The target is a DUF3168 domain-containing protein from Streptomyces.

Target sequence: MSTQAFAAKAALRDMIKALPALAGYQVTWGYPMRNPERRWVFVGEVQWPDSQWVTNRSRDEVFEVSVIVNCQLSAGTAEEVESELQRMAAGIEDGMKAAPTLGIQSVVTSDFIPKKLSSFPSDQVYEGQFEAVVRVKARL

Starting binder: MSRREQEQAFYVFMNQVSRMLRAFRDQLSRREVRELRRLIRRYARRQVRRGELPDPGYALQQIQRVIAAQ

Computed backbone of the complex, before any changes:
Amino acid sequence: MSTQAFAAKAALRDMIKALPALAGYQVTWGYPMRNPERRWVFVGEVQWPDSQWVTNRSRDEVFEVSVIVNCQLSAGTAEEVESELQRMAAGIEDGMKAAPTLGIQSVVTSDFIPKKLSSFPSDQVYEGQFEAVVRVKARL
Amino acid sequence: MSRREQEQAFYVFMNQVSRMLRAFRDQLSRREVRELRRLIRRYARRQVRRGELPDPGYALQQIQRVIAAQ
């Protein structure tokens, strides 16, 4: 079965790497994360929550790509960490709005769906994590 | 969730937990740290096997419960 999930992950990683708002962030697809920097974006798990028919000759593919944004700020506060995470998340969302097909012909649209924001003390820093999914609709 | 993705999620989360526990080291005994790590590791294993990402908020909550009970 042909799927656009790997192409979508690659396009998403590359788009995020190019965003001015995330300049200097470590953007990874890979596993394991050997030396994670204090500011990173992880393009991760793909899930197929549903697969539906559009016509007898084609099929919609809907999948979600997990995106995790994490930062650790020296001498930072919860508010500063959460503000940084919101700024990065907004940058990713804006990048997707500018290119909702991810530059992939079969992709109809993609949506950035926030899931969770957490912040917590971490060894000599304050750390936070923003979790989202990118929901991609492709017509195969 | 693939086995590789489960291992990656588990690894990233447990590194976060280790950093979190170090932030609270002056408020926790060595025994409490070991017990928290074991509890949180078990939780993380369950989550990734269900195909879910472990929540750092759960880990923080467990740490705070131990501190409050001292």

All structures and effects described here are computed, with each predicted complex scored at its binding interface, and none has been measured.

## Variant 1

M1F + E7S + A23D lowers predicted affinity relative to the starting binder. In that design, the binder's M1 rests against target E45, E7 has no lasting contact, and A23, in the first helix, nestles against target P121, S122 and D123. An aspartate at 23 would put a negative charge beside target D123, a plausible source of trouble. However, the variant cannot be placed reliably on the target, and any of the three changes could contribute.

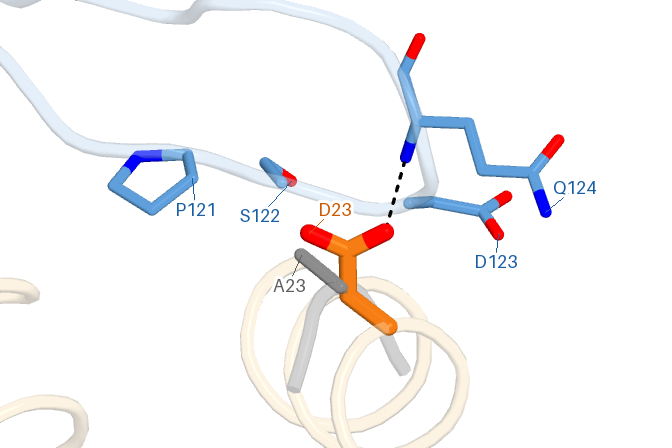
A23D beside target P121, S122, D123 and Q124, with the old side chain in gray, the new one in orange and target residues in blue. The close-ups each come from a single predicted structure, whose polar contacts are dashed; a bond that most other predictions lack is treated as absent in the text.

## Variant 2

With M20L + R22Q + A23P, predicted affinity falls sharply. These first-helix positions all contact one stretch of the target: M20 lies against target F120, and R22 forms a salt bridge with target D123. Glutamine cannot supply that charge, and proline at 23 removes a backbone hydrogen-bond donor and may distort the helix. No dependable binding geometry emerges to test either idea.

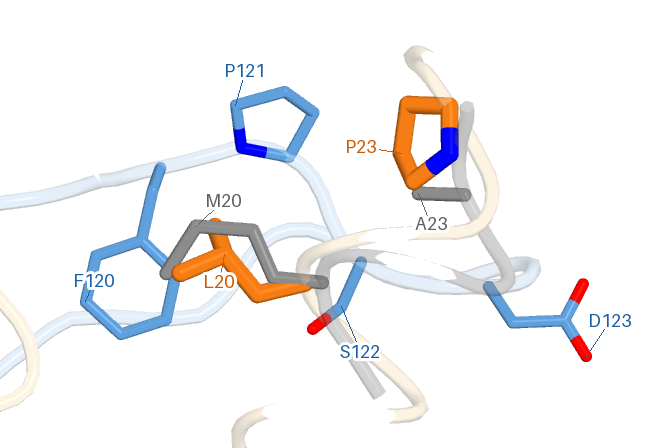
A23P and M20L with target F120, P121, S122 and D123.

## Variant 3

E5T + A23D + F24H is far inferior by the score. The binder's E5 has no persistent contact to lose, but F24 presses against the ring of target P121. Histidine offers a smaller, more polar surface there, while D23 again brings an acid toward target D123. Both could hurt, although the variant's position on the target is too uncertain to say.

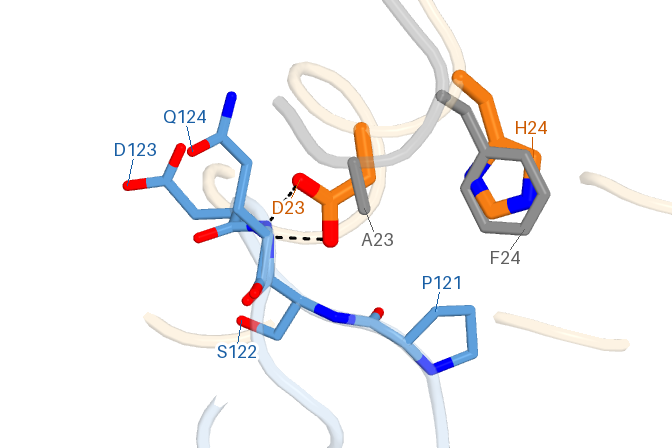
A23D and F24H with target P121, S122, D123 and Q124.

## Variant 4

Predicted affinity falls with M1L + F24L + P56M. The binder's P56, in the third helix, sits against target F120 and Q129. Methionine replaces its compact, rigid ring with a flexible chain, and L24 removes the aromatic ring beside target P121. All three new residues are hydrophobic, yet the model finds no reliable arrangement, which suggests that shape matters as well as nonpolar character.

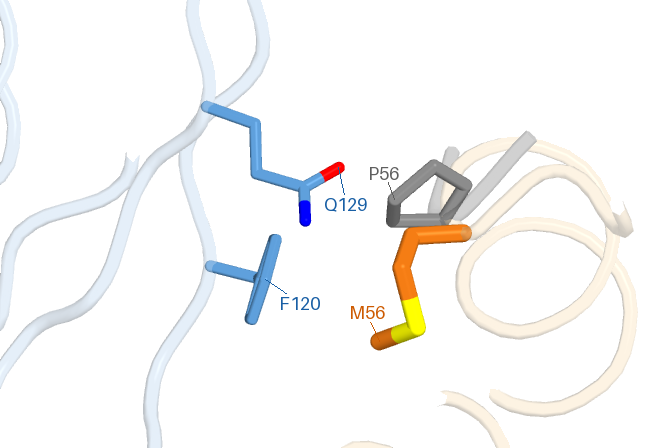
P56M with target F120 and Q129.

## Variant 5

L60H raises predicted affinity. The binder's L60, in the third helix, only grazes target S119, F120 and P121, whereas H60 makes substantial contact with F120 and P121. A flat imidazole probably fits against these two rings better than a branched leucine does. The first helix gains contacts too, with binder Q16 settling against target E127 and binder R19 against target D123. As the only change, L60H earns the credit, and this variant becomes the running best.

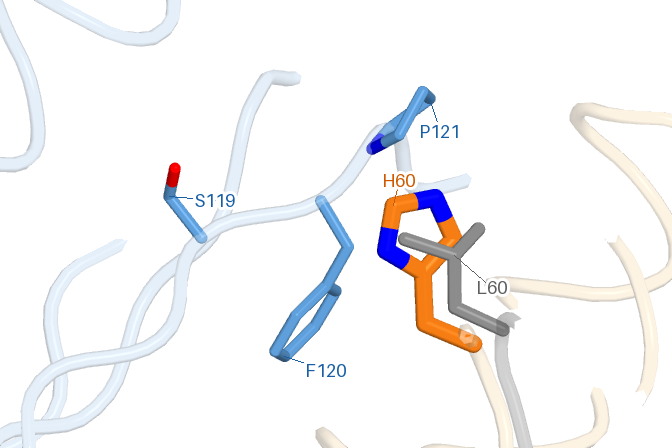
L60H with target S119, F120 and P121.

## Variant 6

R4Y + Q8R + M20A produces a large fall in predicted affinity. The binder's R4 has no regular partner and Q8 only brushes target Y31, so M20 has the most obvious contact to lose. Alanine would leave much of its space against target F120 empty. This remains an inference, since two other residues change and the modelled complex is unreliable.

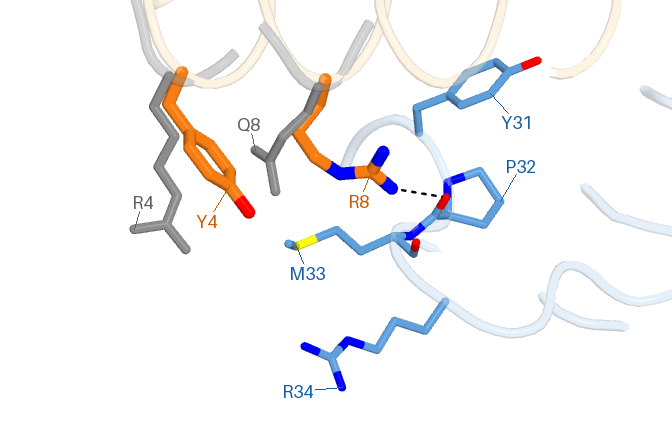
Q8R and R4Y with target Y31, P32, M33 and R34.

## Variant 7

By the score, A9Q + A23R + F24S is inferior to the running best. Two closely seated binder alanines grow: A9 against target Y31, and A23 against target P121 and S122. Meanwhile, S24 gives up the large nonpolar surface facing target P121. Arginine at 23 might seem a good partner for target D123, but this combination yields no trustworthy placement. Crowding and lost hydrophobic contact are both possible causes.

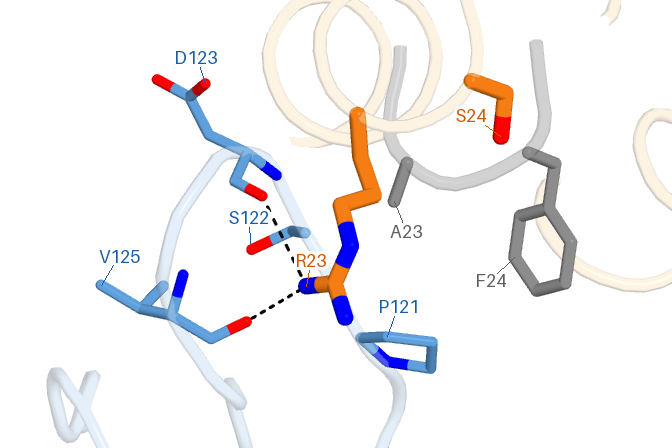
A23R and F24S with target P121, S122, D123 and V125.

## Variant 8

E5A + V12I + V33A leaves predicted affinity about the same. Binder positions 5 and 33, in the first and second helices, have no stable target contact before or after. At binder position 12, valine skims target Y31, P32 and M33, while the larger isoleucine makes firmer contact with M33. Binder R19 also gains a hydrogen bond to target S122. These additions bring no net benefit, and the changes are not kept.

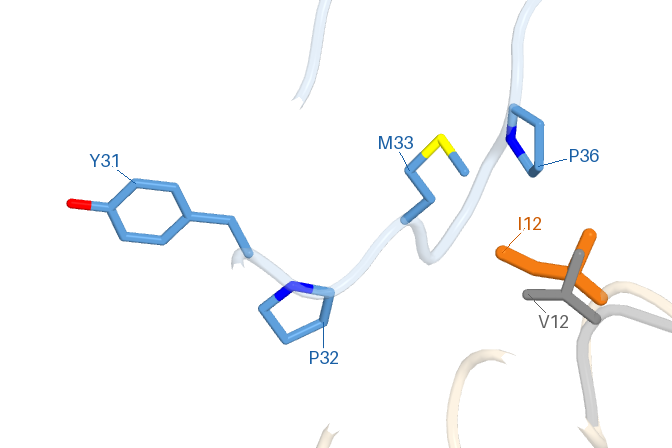
V12I with target Y31, P32, M33 and P36.

## Variant 9

Q8I + A9L + A23P brings predicted affinity down. The binder's Q8 and A9 both face target Y31, the first loosely and the second closely. Larger hydrophobic residues could cover more of that ring, but they could also crowd it. Proline at 23 again risks bending the helix beside target P121 and S122. With no well-defined complex, these effects cannot be separated.

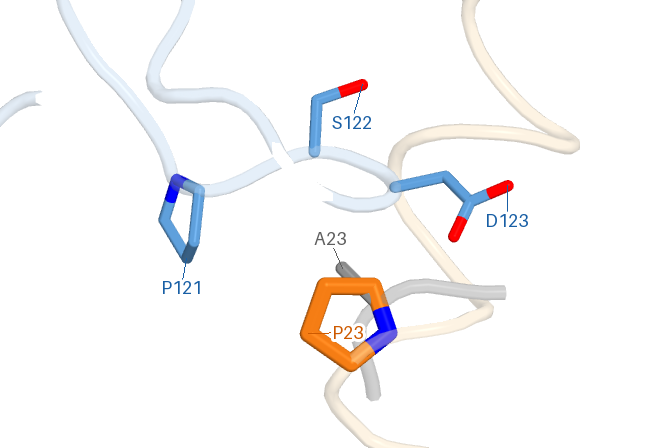
A23P with target P121, S122 and D123.

## Variant 10

Predicted affinity is essentially unchanged by R22E. The binder loses its salt bridge from position 22 to target D123, and the glutamate stays in contact with that aspartate despite their like charges. Elsewhere, binder Y11 gains contact with target R34, and binder V12 with target P36. Either those gains compensate or the salt bridge contributes little, as is common for ion pairs exposed to water. The running best keeps R22.

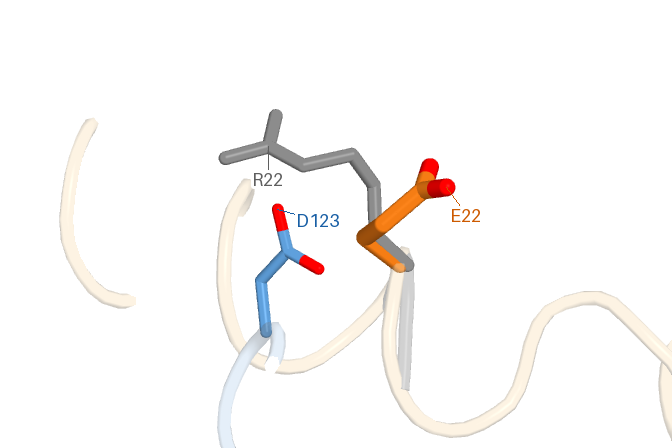
R22E beside target D123.

## Variant 11

R22Y is inferior by the score. Tyrosine still lies against target D123 but forms no salt bridge. Since glutamate is tolerated here, the missing positive charge is unlikely to be the whole explanation. The bulky ring may instead shift how the binder sits: its A9 and L53 lose contact with target Y31, and its R19 no longer lies as closely against target D123. New contacts from binder Q8 to target Y31 and binder A23 to target D123 do not make up the difference.

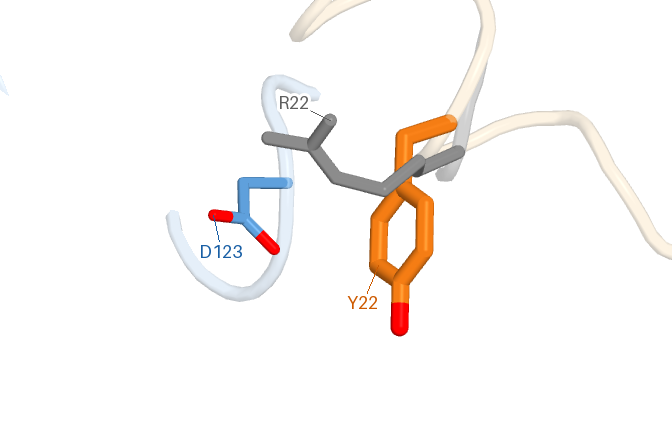
R22Y beside target D123.

## Variant 12

Predicted affinity rises with E5A + Q8G + L53A. All three binder side chains shrink. A5 now lightly touches target Y31, and G8 skims target Y31 and P32. In the binder's loop, L53 lies firmly against target Y31 and I68, whereas A53 only just reaches them. Binder Y11 gains contact with target R34.

The contacts do not readily explain the improvement. Less bulk around target Y31 may let the binder settle more comfortably, but no change is isolated. All three carry forward in the new running best.

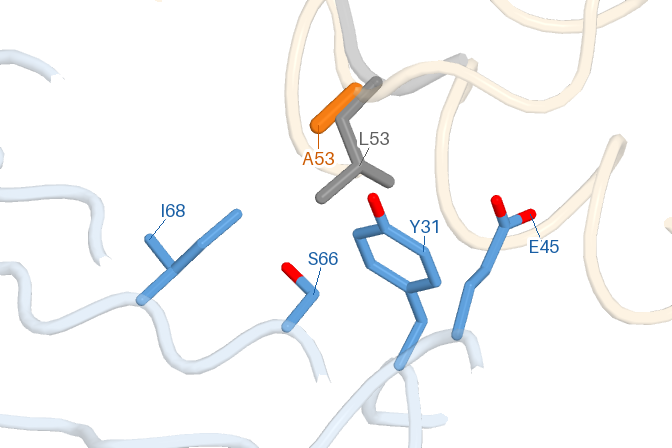
L53A with target Y31, E45, S66 and I68.

## Variant 13

R19K + F24N + A53P is much inferior by the score. The binder's R19 has a salt bridge to target E127, a hydrogen bond to target S122 and a backbone-to-backbone hydrogen bond with target D123. Lysine still touches S122 and D123 but keeps only the last of those bonds, suggesting that positive charge cannot replace arginine's reach and broad guanidinium group.

Binder N24 also has little contact with target P121, and binder Q16 loosens against target F120 and E127. The gains do not compensate: binder P53 meets target I68, binder A23 meets target D123, and the backbone of binder G51 hydrogen-bonds to target Q47.

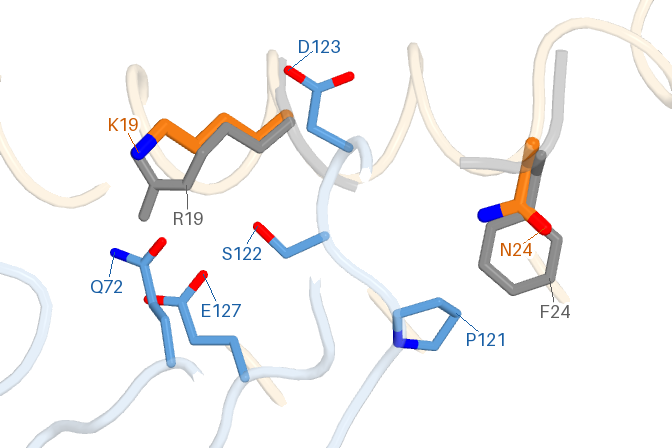
R19K and F24N with target Q72, P121, S122, D123 and E127.

## Variant 14

E7R + Y11K + V12L is superior by the score. The binder's V12 contacts target P32 and P36, while the longer leucine reaches a hydrophobic cluster of target M33, P36 and W40. Binder K11 gives up tyrosine's contact with target R34 and its hydrogen bond to target N35. Position 7 has no lasting partner either way.

Leucine's fit is the most visible explanation, and its branching may suit this spot better than isoleucine's in variant 8. Neither is tested alone, though, and the added positive charge could matter. This variant becomes the running best with all three changes.

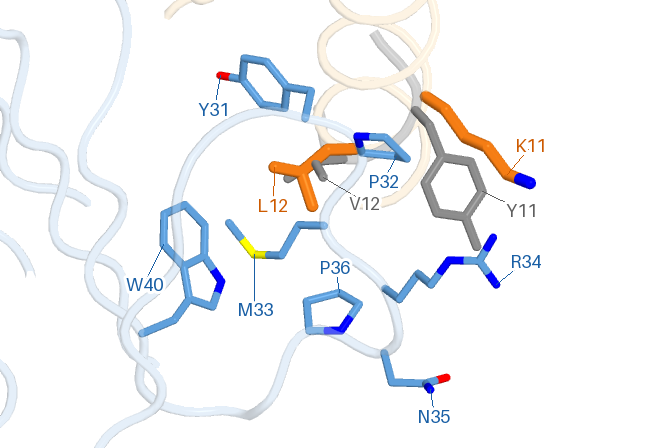
V12L and Y11K with target Y31, P32, M33, R34, N35, P36 and W40.

## Variant 15

Predicted affinity drops steeply with A5K + Q16F + D55L. The binder's Q16 hydrogen-bonds to target N70 and E127 while lying against target F120, and its loop residue D55 forms a salt bridge with target K116. Phenylalanine and leucine can make none of those polar bonds, and K5 adds bulk near target Y31. The variant has no credible placement, but leaving the target's polar groups without partners is a likely cost.

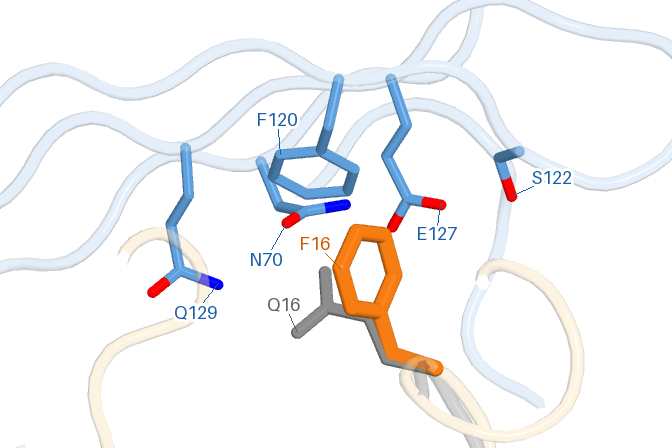
Q16F, with the variant overlaid on the earlier design's pose, near target N70, F120, S122, E127 and Q129.

## Variant 16

A23Q + G57K + H60W also causes a large fall in predicted affinity. Each change enlarges a binder residue close to the target: A23 by target P121 and S122, G57 at the edge of target S118, and H60 against target F120 and P121. Crowding is a reasonable guess, though the model cannot settle on a position for the binder. Tryptophan's share of the loss is unknown.

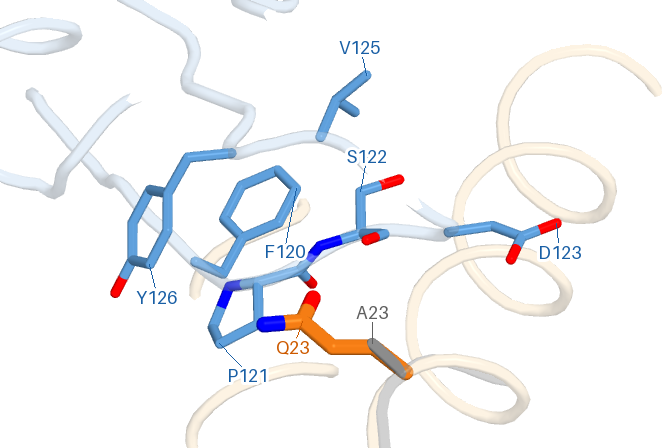
A23Q, with the variant overlaid on the earlier design's pose, near target F120, P121, S122, D123, V125 and Y126.

## Variant 17

R19A alone is far inferior by the score. Alanine removes the binder side chain that lies against target D123 and forms a salt bridge with target E127. It could in principle keep the backbone hydrogen bond to D123, yet the complex is no longer predicted with confidence. This single change shows that the prediction depends heavily on R19, and it supports the reading of variant 13.

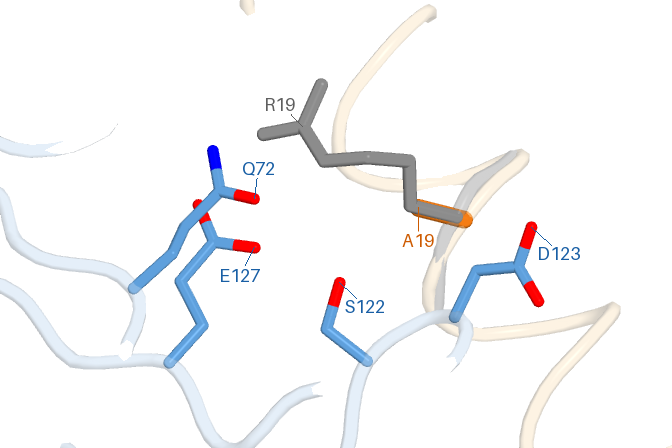
R19A, with the variant overlaid on the earlier design's pose, near target Q72, S122, D123 and E127.

## Variant 18

With Q16M + R19Q + F24Y, predicted affinity falls a long way. Binder M16 touches target Q129 but loses glutamine's hydrogen bonds to target N70 and E127. Binder Q19 hydrogen-bonds to target S122 but loses both the salt bridge to E127 and the backbone bond with D123. Binder Y24 preserves the contact with target P121, and binder L12 adds one with target Y31. The likeliest cause is the lost polar network, since target E127 is stripped of both its binder partners.

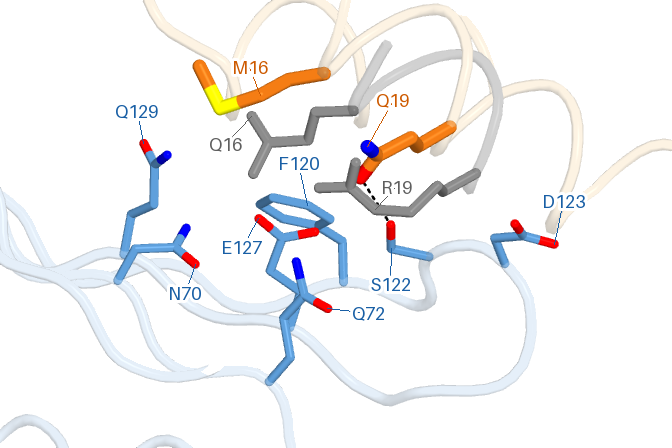
Q16M and R19Q with target N70, Q72, F120, S122, D123, E127 and Q129.

## The overall best and what the target wants

Variant 14 is the overall best, carrying E5A + E7R + Q8G + Y11K + V12L + L53A + L60H. Its predicted affinity is far above that of the start, and its interface is modelled with confidence.

Final binder: MSRRAQRGAFKLFMNQVSRMLRAFRDQLSRREVRELRRLIRRYARRQVRRGEAPDPGYAHQQIQRVIAAQ

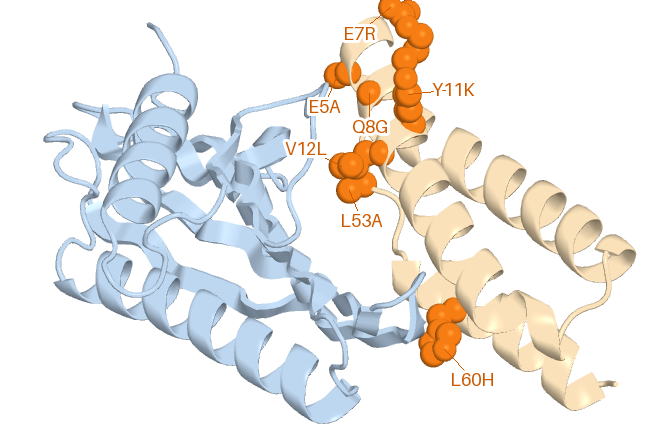
The whole final complex, with the target in pale blue, the binder in pale orange and side chains that differ from the start as orange spheres.

The predictions favor a polar anchor in the binder's first helix: arginine at 19, paired with target E127 and backbone-bonded to target D123, and glutamine at 16, hydrogen-bonded to target N70 and E127. The evidence is direct for R19, while Q16 only changes alongside other residues.

Next to that anchor, they favor close cover of target F120 and P121 by binder M20, A23, F24, P56 and H60. Histidine at 60 is the one improvement traced to a single change. Every variant that replaces the small A23 or the aromatic F24 fares worse, though always in combination with other changes.

Around the target's Y31 to P36 loop, the favored pattern is small binder residues at 5, 8, 9 and 53, with leucine at 12 reaching target M33, P36 and W40. The best design also retains the salt bridge from binder D55 to target K116 and the contact from binder M1 to target E45. Charge matters less at binder position 22, where arginine and glutamate perform alike but tyrosine is disfavored.

The predictions argue against replacing R19, swapping Q16 or D55 for hydrophobic residues, shrinking M20 or F24, and putting bulk, charge or proline at binder position 23.